Scientist: The target is a DinB family protein from Cytophagales. Its sequence: MSVNQSTERAFSDKNILLMDAIKQQLVKHIQGGEAFLPIDKLLPKIPFEALGTVIEGLPYTIWQQFHHLSFCQKDILDFSIDPNYTHYEWPKDYWTTDLAPIIEEEWEVAQETYFKERRQFIDLILDAKTDLNKPFAHGTGQTLFREALLVIEHTAYHTGQILVMARKLQLL

The starting design is a 72-residue minibinder: NEMSSRELERQIRARVRRAIAIVKKSKNPKRTLESALRSAQRQYRRAGSGINAEYYARLIKILKRMLEAAEN

The two are predicted to dock like this:
Amino acid sequence: MSVNQSTERAFSDKNILLMDAIKQQLVKHIQGGEAFLPIDKLLPKIPFEALGTVIEGLPYTIWQQFHHLSFCQKDILDFSIDPNYTHYEWPKDYWTTDLAPIIEEEWEVAQETYFKERRQFIDLILDAKTDLNKPFAHGTGQTLFREALLVIEHTAYHTGQILVMARKLQLL
Amino acid sequence: NEMSSRELERQIRARVRRAIAIVKKSKNPKRTLESALRSAQRQYRRAGSGINAEYYARLIKILKRMLEAAEN
Repeated sequence: MSVNQSTERAFSDKNILLMDAIKQQLVKHIQGGEAFLPIDKLLPKIPFEALGTVIEGLPYTIWQQFHHLSFCQKDILDFSIDPNYTHYEWPKDYWTTDLAPIIEEEWEVAQETYFKERRQFIDLILDAKTDLNKPFAHGTGQTLFREALLVIEHTAYHTGQILVMARKLQLL
Repeated sequence: NEMSSRELERQIRARVRRAIAIVKKSKNPKRTLESALRSAQRQYRRAGSGINAEYYARLIKILKRMLEAAEN
């Protein structure tokens, strides 16, 4: 092995290790607990019957906040995995007009769907072949790194909104 | 931000349309309606008073009529 080939292999290995470290850190932040309460710990404290409570002065119920959070995560996931991704219509597609789910099974399925899709996004990040810095061919310069930061930011924001609403309703 | 009477009516109609859609896709429409009614009753009891209580009280009346129609 020539000196030039050994040097190129050393740079490649170091880049793989750095990428893996970045991927692990992104996943930690997606799951929460670094600087905000994990949504995994918040949602069980919210009874079904509180999801549709209108709070004076606020535009959305807890259900509408969670539905929006879940939809936006799915939207980001779909953009990140589907080269034929087509945009949804803002704000109509991003916010449900339903104040609450109709039956408790809807709430159960919505939570299951949210966590399943979060796991899919995490698996995409952790895939050994994933290059966080490669722009999506179907995008306008977006990378998976940028999409991961957006999921982290959006999750923290809406988890915080739901937490304040849950405290206002005396659920914590 | 108070919900107007017109907006309240619109929200109830939208909720009823969604309930009908869920019932139509259900393997057991009567049981699904019963579940929706129980859910609305739980939400009503939590609501206490004000706009939330008015919303769920009206919804419960509609769901009871739908269930009565399904039982006949």

What is the site like?

Colleague: It is largely loops, around target residues 47–59 and 97–106, mixing hydrophobic side chains such as F48, L99 and I102 with acidic ones such as E49, D98 and E106. Every structure and change in binding here is computed, and none is measured.

Scientist: Binder R18, on helix 1, lies against the target's I102 and forms salt bridges with D98 and E106. What does R18E do?

Colleague: Predicted binding is weaker, with no reliable pose. Reversing the charge probably turns attraction to those carboxylates into repulsion.

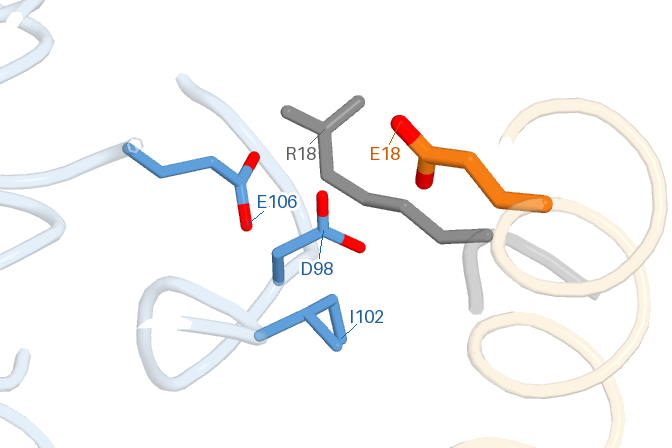
R18E is overlaid on the earlier pose, with the old side chain gray, the new one orange, and target D98, I102 and E106 blue. The close-ups each come from a single predicted structure, whose polar contacts are dashed; the discussion ignores those that don't recur across predictions.

Scientist: What about R18I, at that same arginine, with Y56L? Binder Y56, on helix 3, hydrogen-bonds to the target's G52 backbone.

Colleague: That ranks worse than the start, and its placement is uncertain. Neither aliphatic side chain can make the old polar contacts, so either could be responsible.

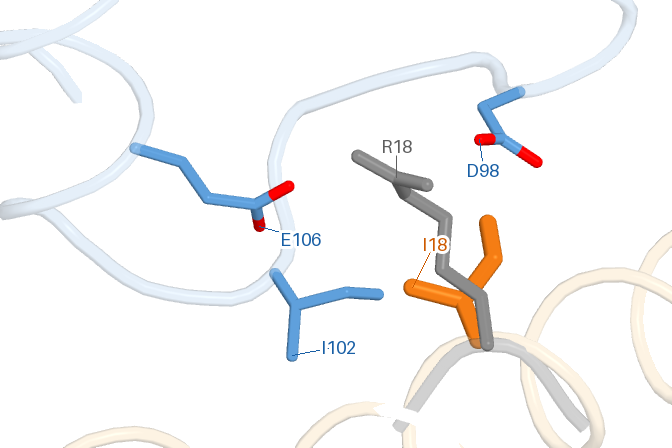
R18I is overlaid on the earlier pose near target D98, I102 and E106.

Scientist: Take A19I, Q43Y and N52L together. A19 on helix 1 grazes target I102, Q43 on helix 2 meets target E49, and N52 on helix 3 contacts target T53 and V54, hydrogen-bonding to the latter's backbone.

Colleague: The design scores below the start. Without a dependable structure, the contacts cannot say which substitution matters.

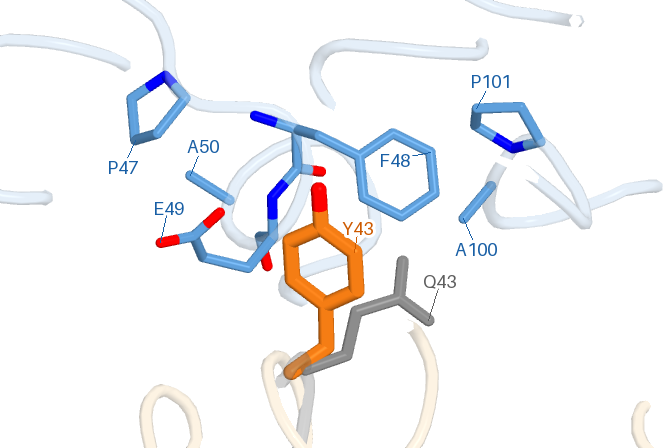
Q43Y is superimposed on the earlier pose near target F48, E49, A100 and P101.

Scientist: And N1T, M3A and R46L? In the binder's opening loop, N1 touches target G57 and M3 skims target V54 and L99. R46, on helix 2, contacts target E49 and A50 and hydrogen-bonds to the L169 backbone.

Colleague: The combination is computed to be unfavorable, with its geometry unresolved. Leucine cannot supply arginine's charge or hydrogen bond, which may contribute.

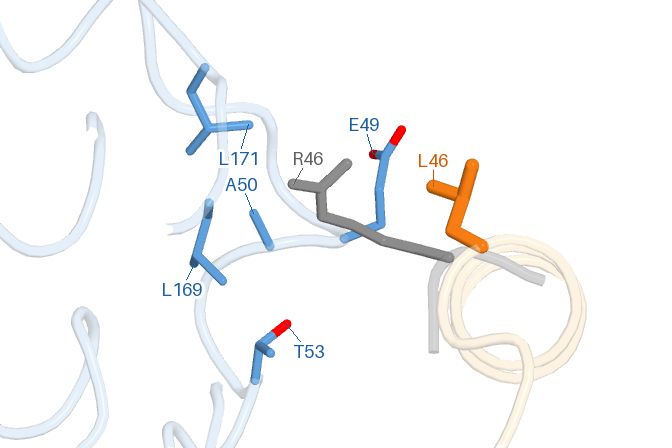
R46L is overlaid on the earlier pose near target E49, A50 and L169.

Scientist: How about R15M, A19G and R42A? R15, on helix 1, touches target I102, which A19 grazes, and hydrogen-bonds to the target's P101 backbone. R42, on helix 2, forms salt bridges with target E49 and E104.

Colleague: They are predicted to destabilize the complex, and no clear pose emerges. Removing R42's salt bridges is one plausible cost.

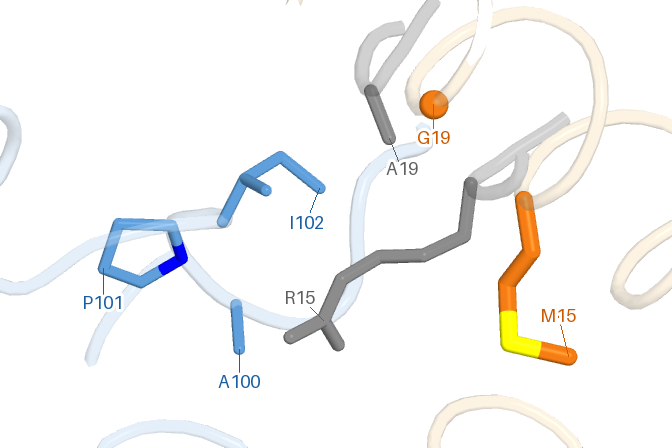
R15M and A19G are overlaid on the earlier pose near target A100, P101 and I102.

Scientist: What of A36G with Q43R? Binder A36, on helix 2, brushes target I102 and I103, while Q43 rests against target E49.

Colleague: The pair ranks worse than the start, with no trustworthy contacts. Glycine at this position may loosen the helix, or arginine may fit poorly despite the nearby acid.

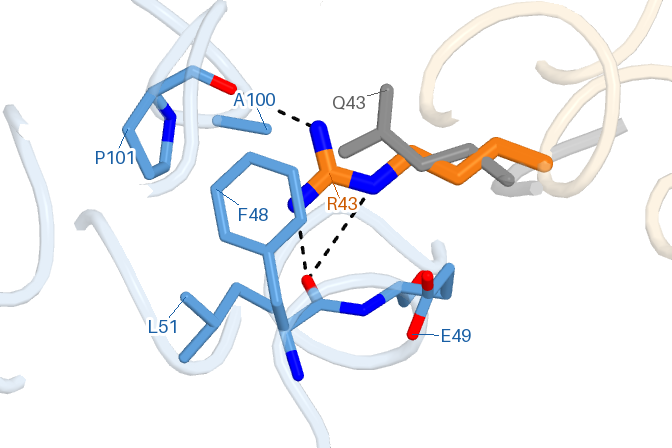
Q43R is shown with target F48, E49, L51, A100 and P101.

Scientist: Binder A19 only just reaches target I102. What does A19R do alone?

Colleague: It weakens predicted binding and leaves the pose in doubt. The contacts offer no explanation.

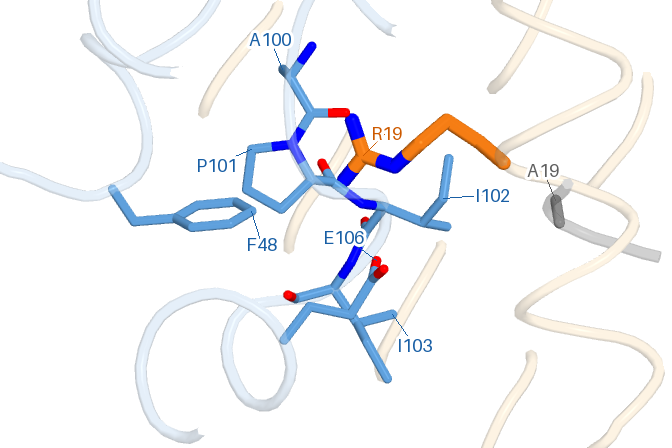
A19R is superimposed on the earlier pose near target I102, I103 and E106.

Scientist: Consider N1K, R15L and Y55F. N1 meets target G57, R15 meets target P101 and I102, and binder Y55, on helix 3, leans on target L99.

Colleague: This scores below the start and cannot be placed reliably. No substitution is isolated, and the cause is unclear.

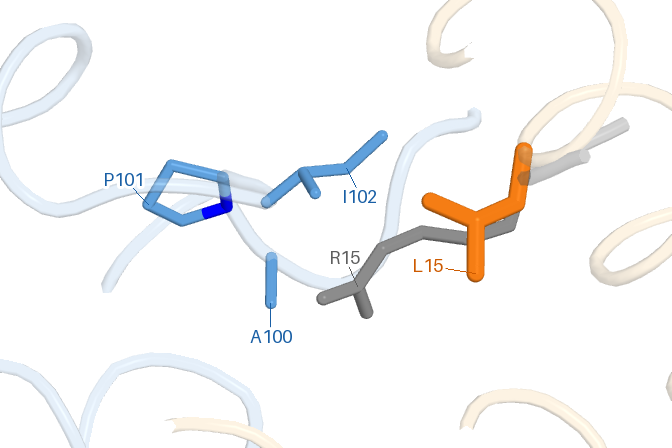
R15L is shown beside target A100, P101 and I102.

Scientist: And Y56F alone, at the tyrosine hydrogen-bonded to target G52?

Colleague: It is computed to be unfavorable. The pose is uncertain, but only the hydroxyl is removed, suggesting that its hydrogen bond matters.

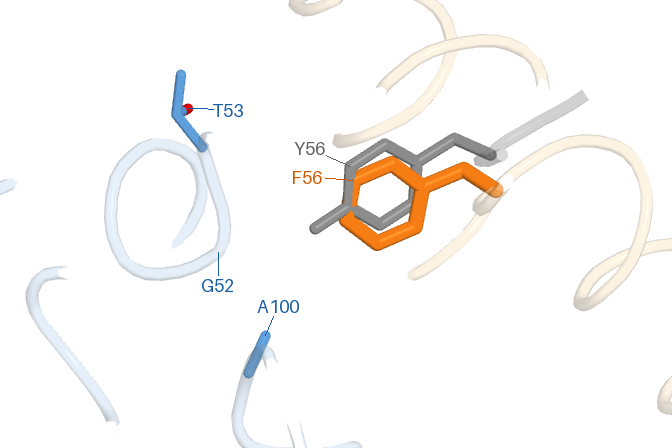
Y56F is shown with target G52, T53 and A100.

Scientist: What about A19P with S35N? A19 sits by target I102, and binder S35, on helix 2, lightly contacts target I103 and E105.

Colleague: Predicted binding is weaker, with no settled arrangement. Proline may disrupt helix 1, though its effect cannot be separated from that of S35N.

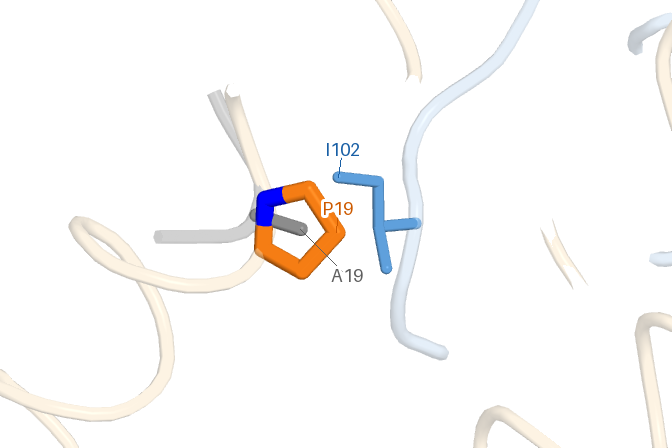
A19P is shown beside target I102.

Scientist: Binder N52 lies against target T53 and hydrogen-bonds to the V54 backbone. How does N52Y fare?

Colleague: It ranks worse than the start. The new contacts are unclear, but tyrosine is probably too long to reproduce asparagine's bond.

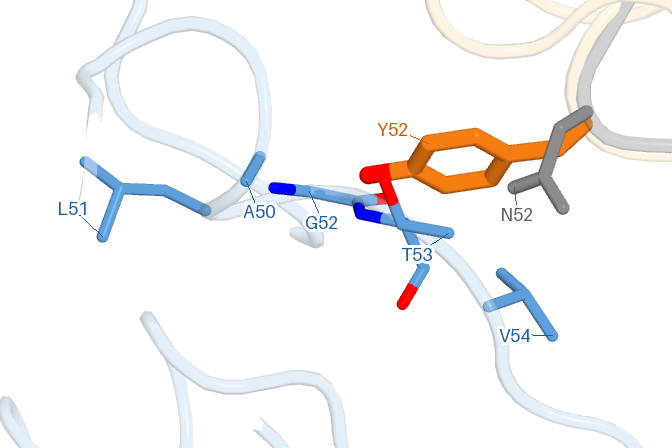
N52Y is overlaid on the earlier pose near target G52, T53 and V54.

Scientist: What happens with A19G, S35Q and Y55F? Binder A19 skims target I102, binder S35 brushes target I103 and E105, and binder Y55 rests on target L99.

Colleague: The design is predicted to destabilize the complex, so the start remains the current lead. Its structure is too uncertain to show why.

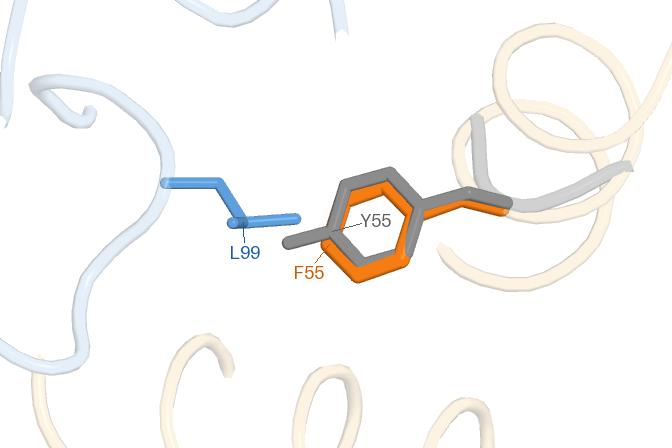
Y55F is shown beside target L99.

Scientist: What about Q43Y alone, replacing the glutamine against target E49?

Colleague: Predicted binding is far stronger, and this becomes the current lead. Y43 contacts target F48, E49, A100 and P101 and hydrogen-bonds to the P101 backbone. The ring seems to bridge both stretches of the site, anchored by its hydroxyl. Binder R15 gains a hydrogen bond to the target's A100 backbone and R42 reaches target F48, while binder Q11 loses contact with target L99 and binder R46 loses its bond to target L169. The earlier design containing Q43Y therefore appears to suffer from A19I, N52L or both.

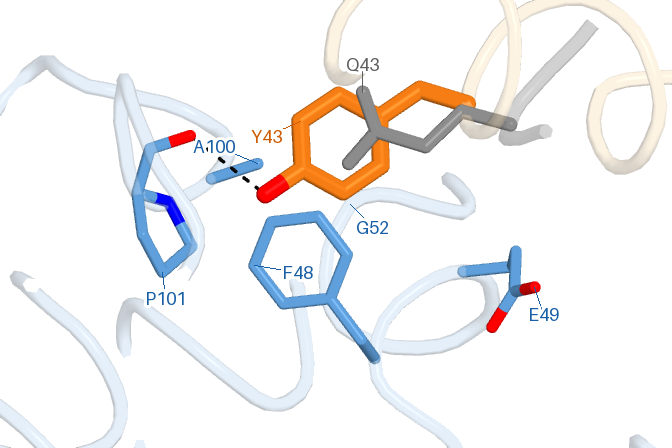
Q43Y is shown with target F48, E49, G52, A100 and P101.

Scientist: With Y43 in place, what do R15F and S39G do? Binder R15 touches target I102 and hydrogen-bonds to the backbones of A100 and P101. Binder S39, on helix 2, lies against target F48.

Colleague: The design ranks better than the current lead and replaces it. F15 keeps the I102 contact without the hydrogen bonds, and G39 only brushes target F48 and I102. Binder Q11, on helix 1, regains target L99 and adds a hydrogen bond to the T97 backbone. Binder A19 no longer sits snugly on target I102, nor binder Y43 on target P101. A broad hydrophobic ring may suit I102, or glycine may leave room around F48, but neither substitution can take the credit alone.

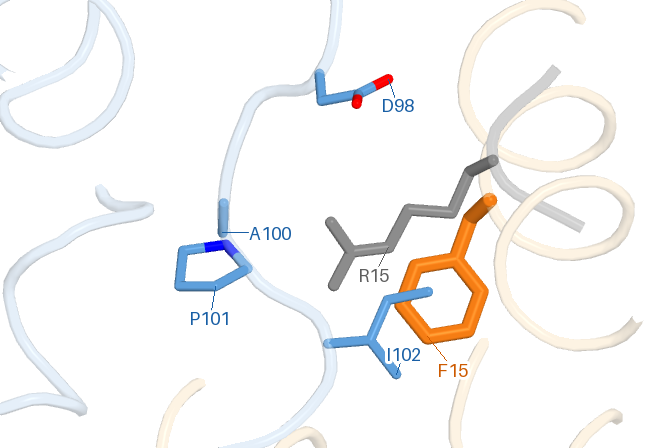
R15F is shown with target D98, A100, P101 and I102.

Scientist: On that design, how about N1M, I22L and S35K? Binder N1 now has no consistent partner, I22 on helix 1 touches target I102, and binder S35 grazes target I102 and I103.

Colleague: Together they are computed to be favorable, and all three join the current lead. M1 nestles among target V54, P59 and L99, and its backbone hydrogen-bonds to that of target L58. L22 reaches both I102 and I103 on the target. K35 lies along target I103 and E105 and forms a salt bridge with the latter. The gain probably comes from covering more hydrophobic surface, pairing with another acid, or both.

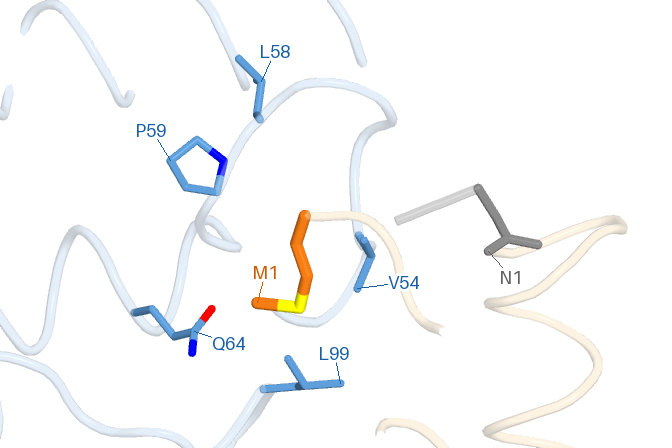
N1M is shown with the old binder laid onto the new pose, near target V54, L58, P59 and L99.

Scientist: What of R18S with Y55R? In the current lead, R18 forms a salt bridge with target D98 and hydrogen-bonds to the A100 backbone, while binder Y55 leans on target L99.

Colleague: The pair scores below the current lead and is not kept. S18 hydrogen-bonds to target D98 and touches I102, and R55 still meets target L99. However, the salt bridge and the A100 bond are gone, and binder M1 lets go of target V54, L58 and P59. A short, neutral serine probably replaces only part of what arginine does, though Y55R could also contribute.

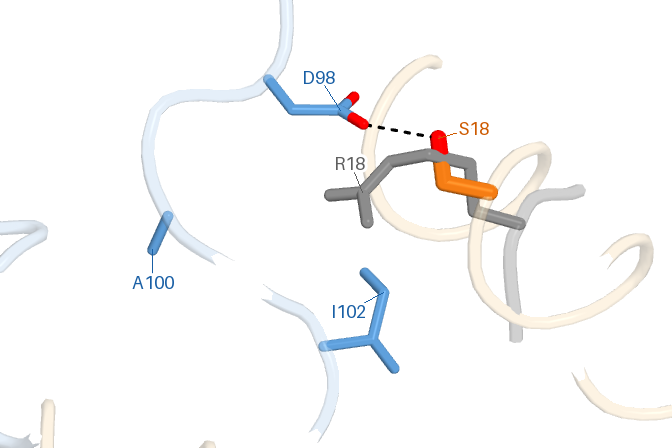
R18S is shown with target D98, A100 and I102.

Scientist: Take M1K, Y43W and N52H. Binder M1 contacts target V54, L58, P59 and L99. Binder Y43 now touches target F48, E49, G52 and A100 and hydrogen-bonds to P101. Binder N52 rests on target T53 and V54, with its bond to the V54 backbone.

Colleague: Predicted binding is far weaker, and the current lead stays. K1 finds no lasting contact. W43 touches the same four residues as tyrosine, but its hydrogen bond shifts to the target's E49 backbone. H52 touches only target V54, with no hydrogen bond. Binder R42 also loses its salt bridge to target E104, while binder Q11 and Y56 lose their packing against target L99 and G52, respectively. Charged lysine likely suits the hydrophobic patch poorly, and the altered hydrogen bonds may add to the cost.

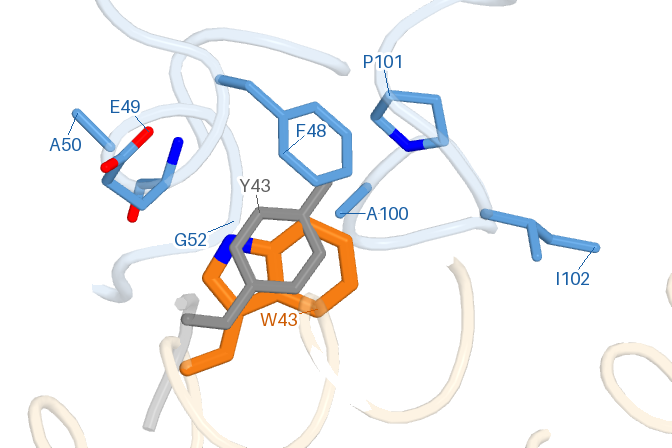
Y43W is shown with target F48, E49, G52, A100 and P101.

Scientist: And R18Q with Y43K? Binder R18 engages target D98 and A100, while binder Y43 spans from target F48, E49 and G52 across to A100 and P101.

Colleague: That design ranks far worse than the current lead. Neither Q18 nor K43 holds a consistent contact, and binder K35, R42 and Y56 lose their packing against target I103, F48 and G52, respectively. Glutamine has no charge to pair with D98, and lysine has no ring, so the pair probably removes two anchors at once.

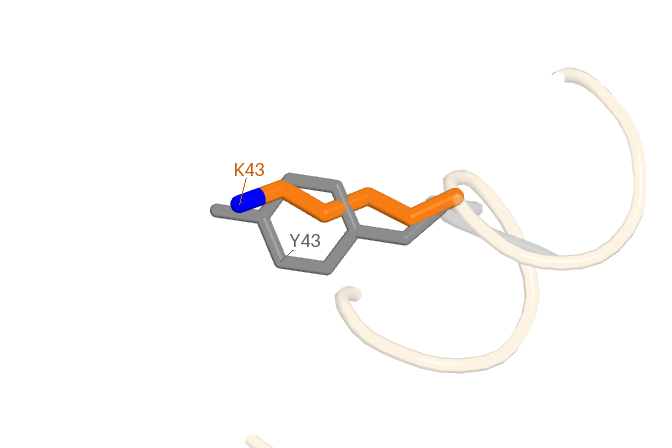
Y43K is shown with the old binder laid onto the new pose and no target residue near enough to draw.

Scientist: Which design is best overall?

Colleague: The one carrying N1M, R15F, I22L, S35K, S39G and Q43Y. It ranks far better than the start, and its interface is predicted with confidence. Its sequence: MEMSSRELERQIRAFVRRAIALVKKSKNPKRTLEKALRGAQRYYRRAGSGINAEYYARLIKILKRMLEAAEN

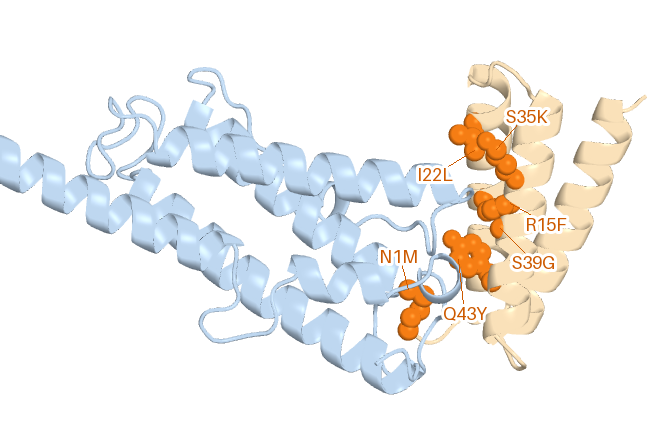
The whole final complex has the target in pale blue and the binder in pale orange, with side chains that differ from the start as orange spheres.

Scientist: So what does this target want from a binder?

Colleague: The predictions most clearly favor tyrosine at binder position 43, with its ring between target F48 and A100 and a hydrogen bond to the P101 backbone. They also favor keeping binder N52 and Y56, whose polar groups reach the backbones of target V54 and G52. Positive charges do well where they meet specific acids: binder R18 with target D98, binder R42 with target E49 and E104, and binder K35 with target E105. Hydrophobic side chains complete the modelled interface, with binder M1 against target V54, P59 and L99, and binder F15 and L22 over target I102. The evidence for binder positions 1, 15, 22, 35, 39 and 42 comes only from combined substitutions, so it is less certain.

The predictions disfavor an acid at binder position 18, arginine in place of the small A19, tyrosine at 52, and loss of the hydroxyl at 56. Designs with arginine or lysine at 43 also rank worse, though other substitutions accompany them, which suggests that even on this acidic site a positive charge needs a well-placed partner.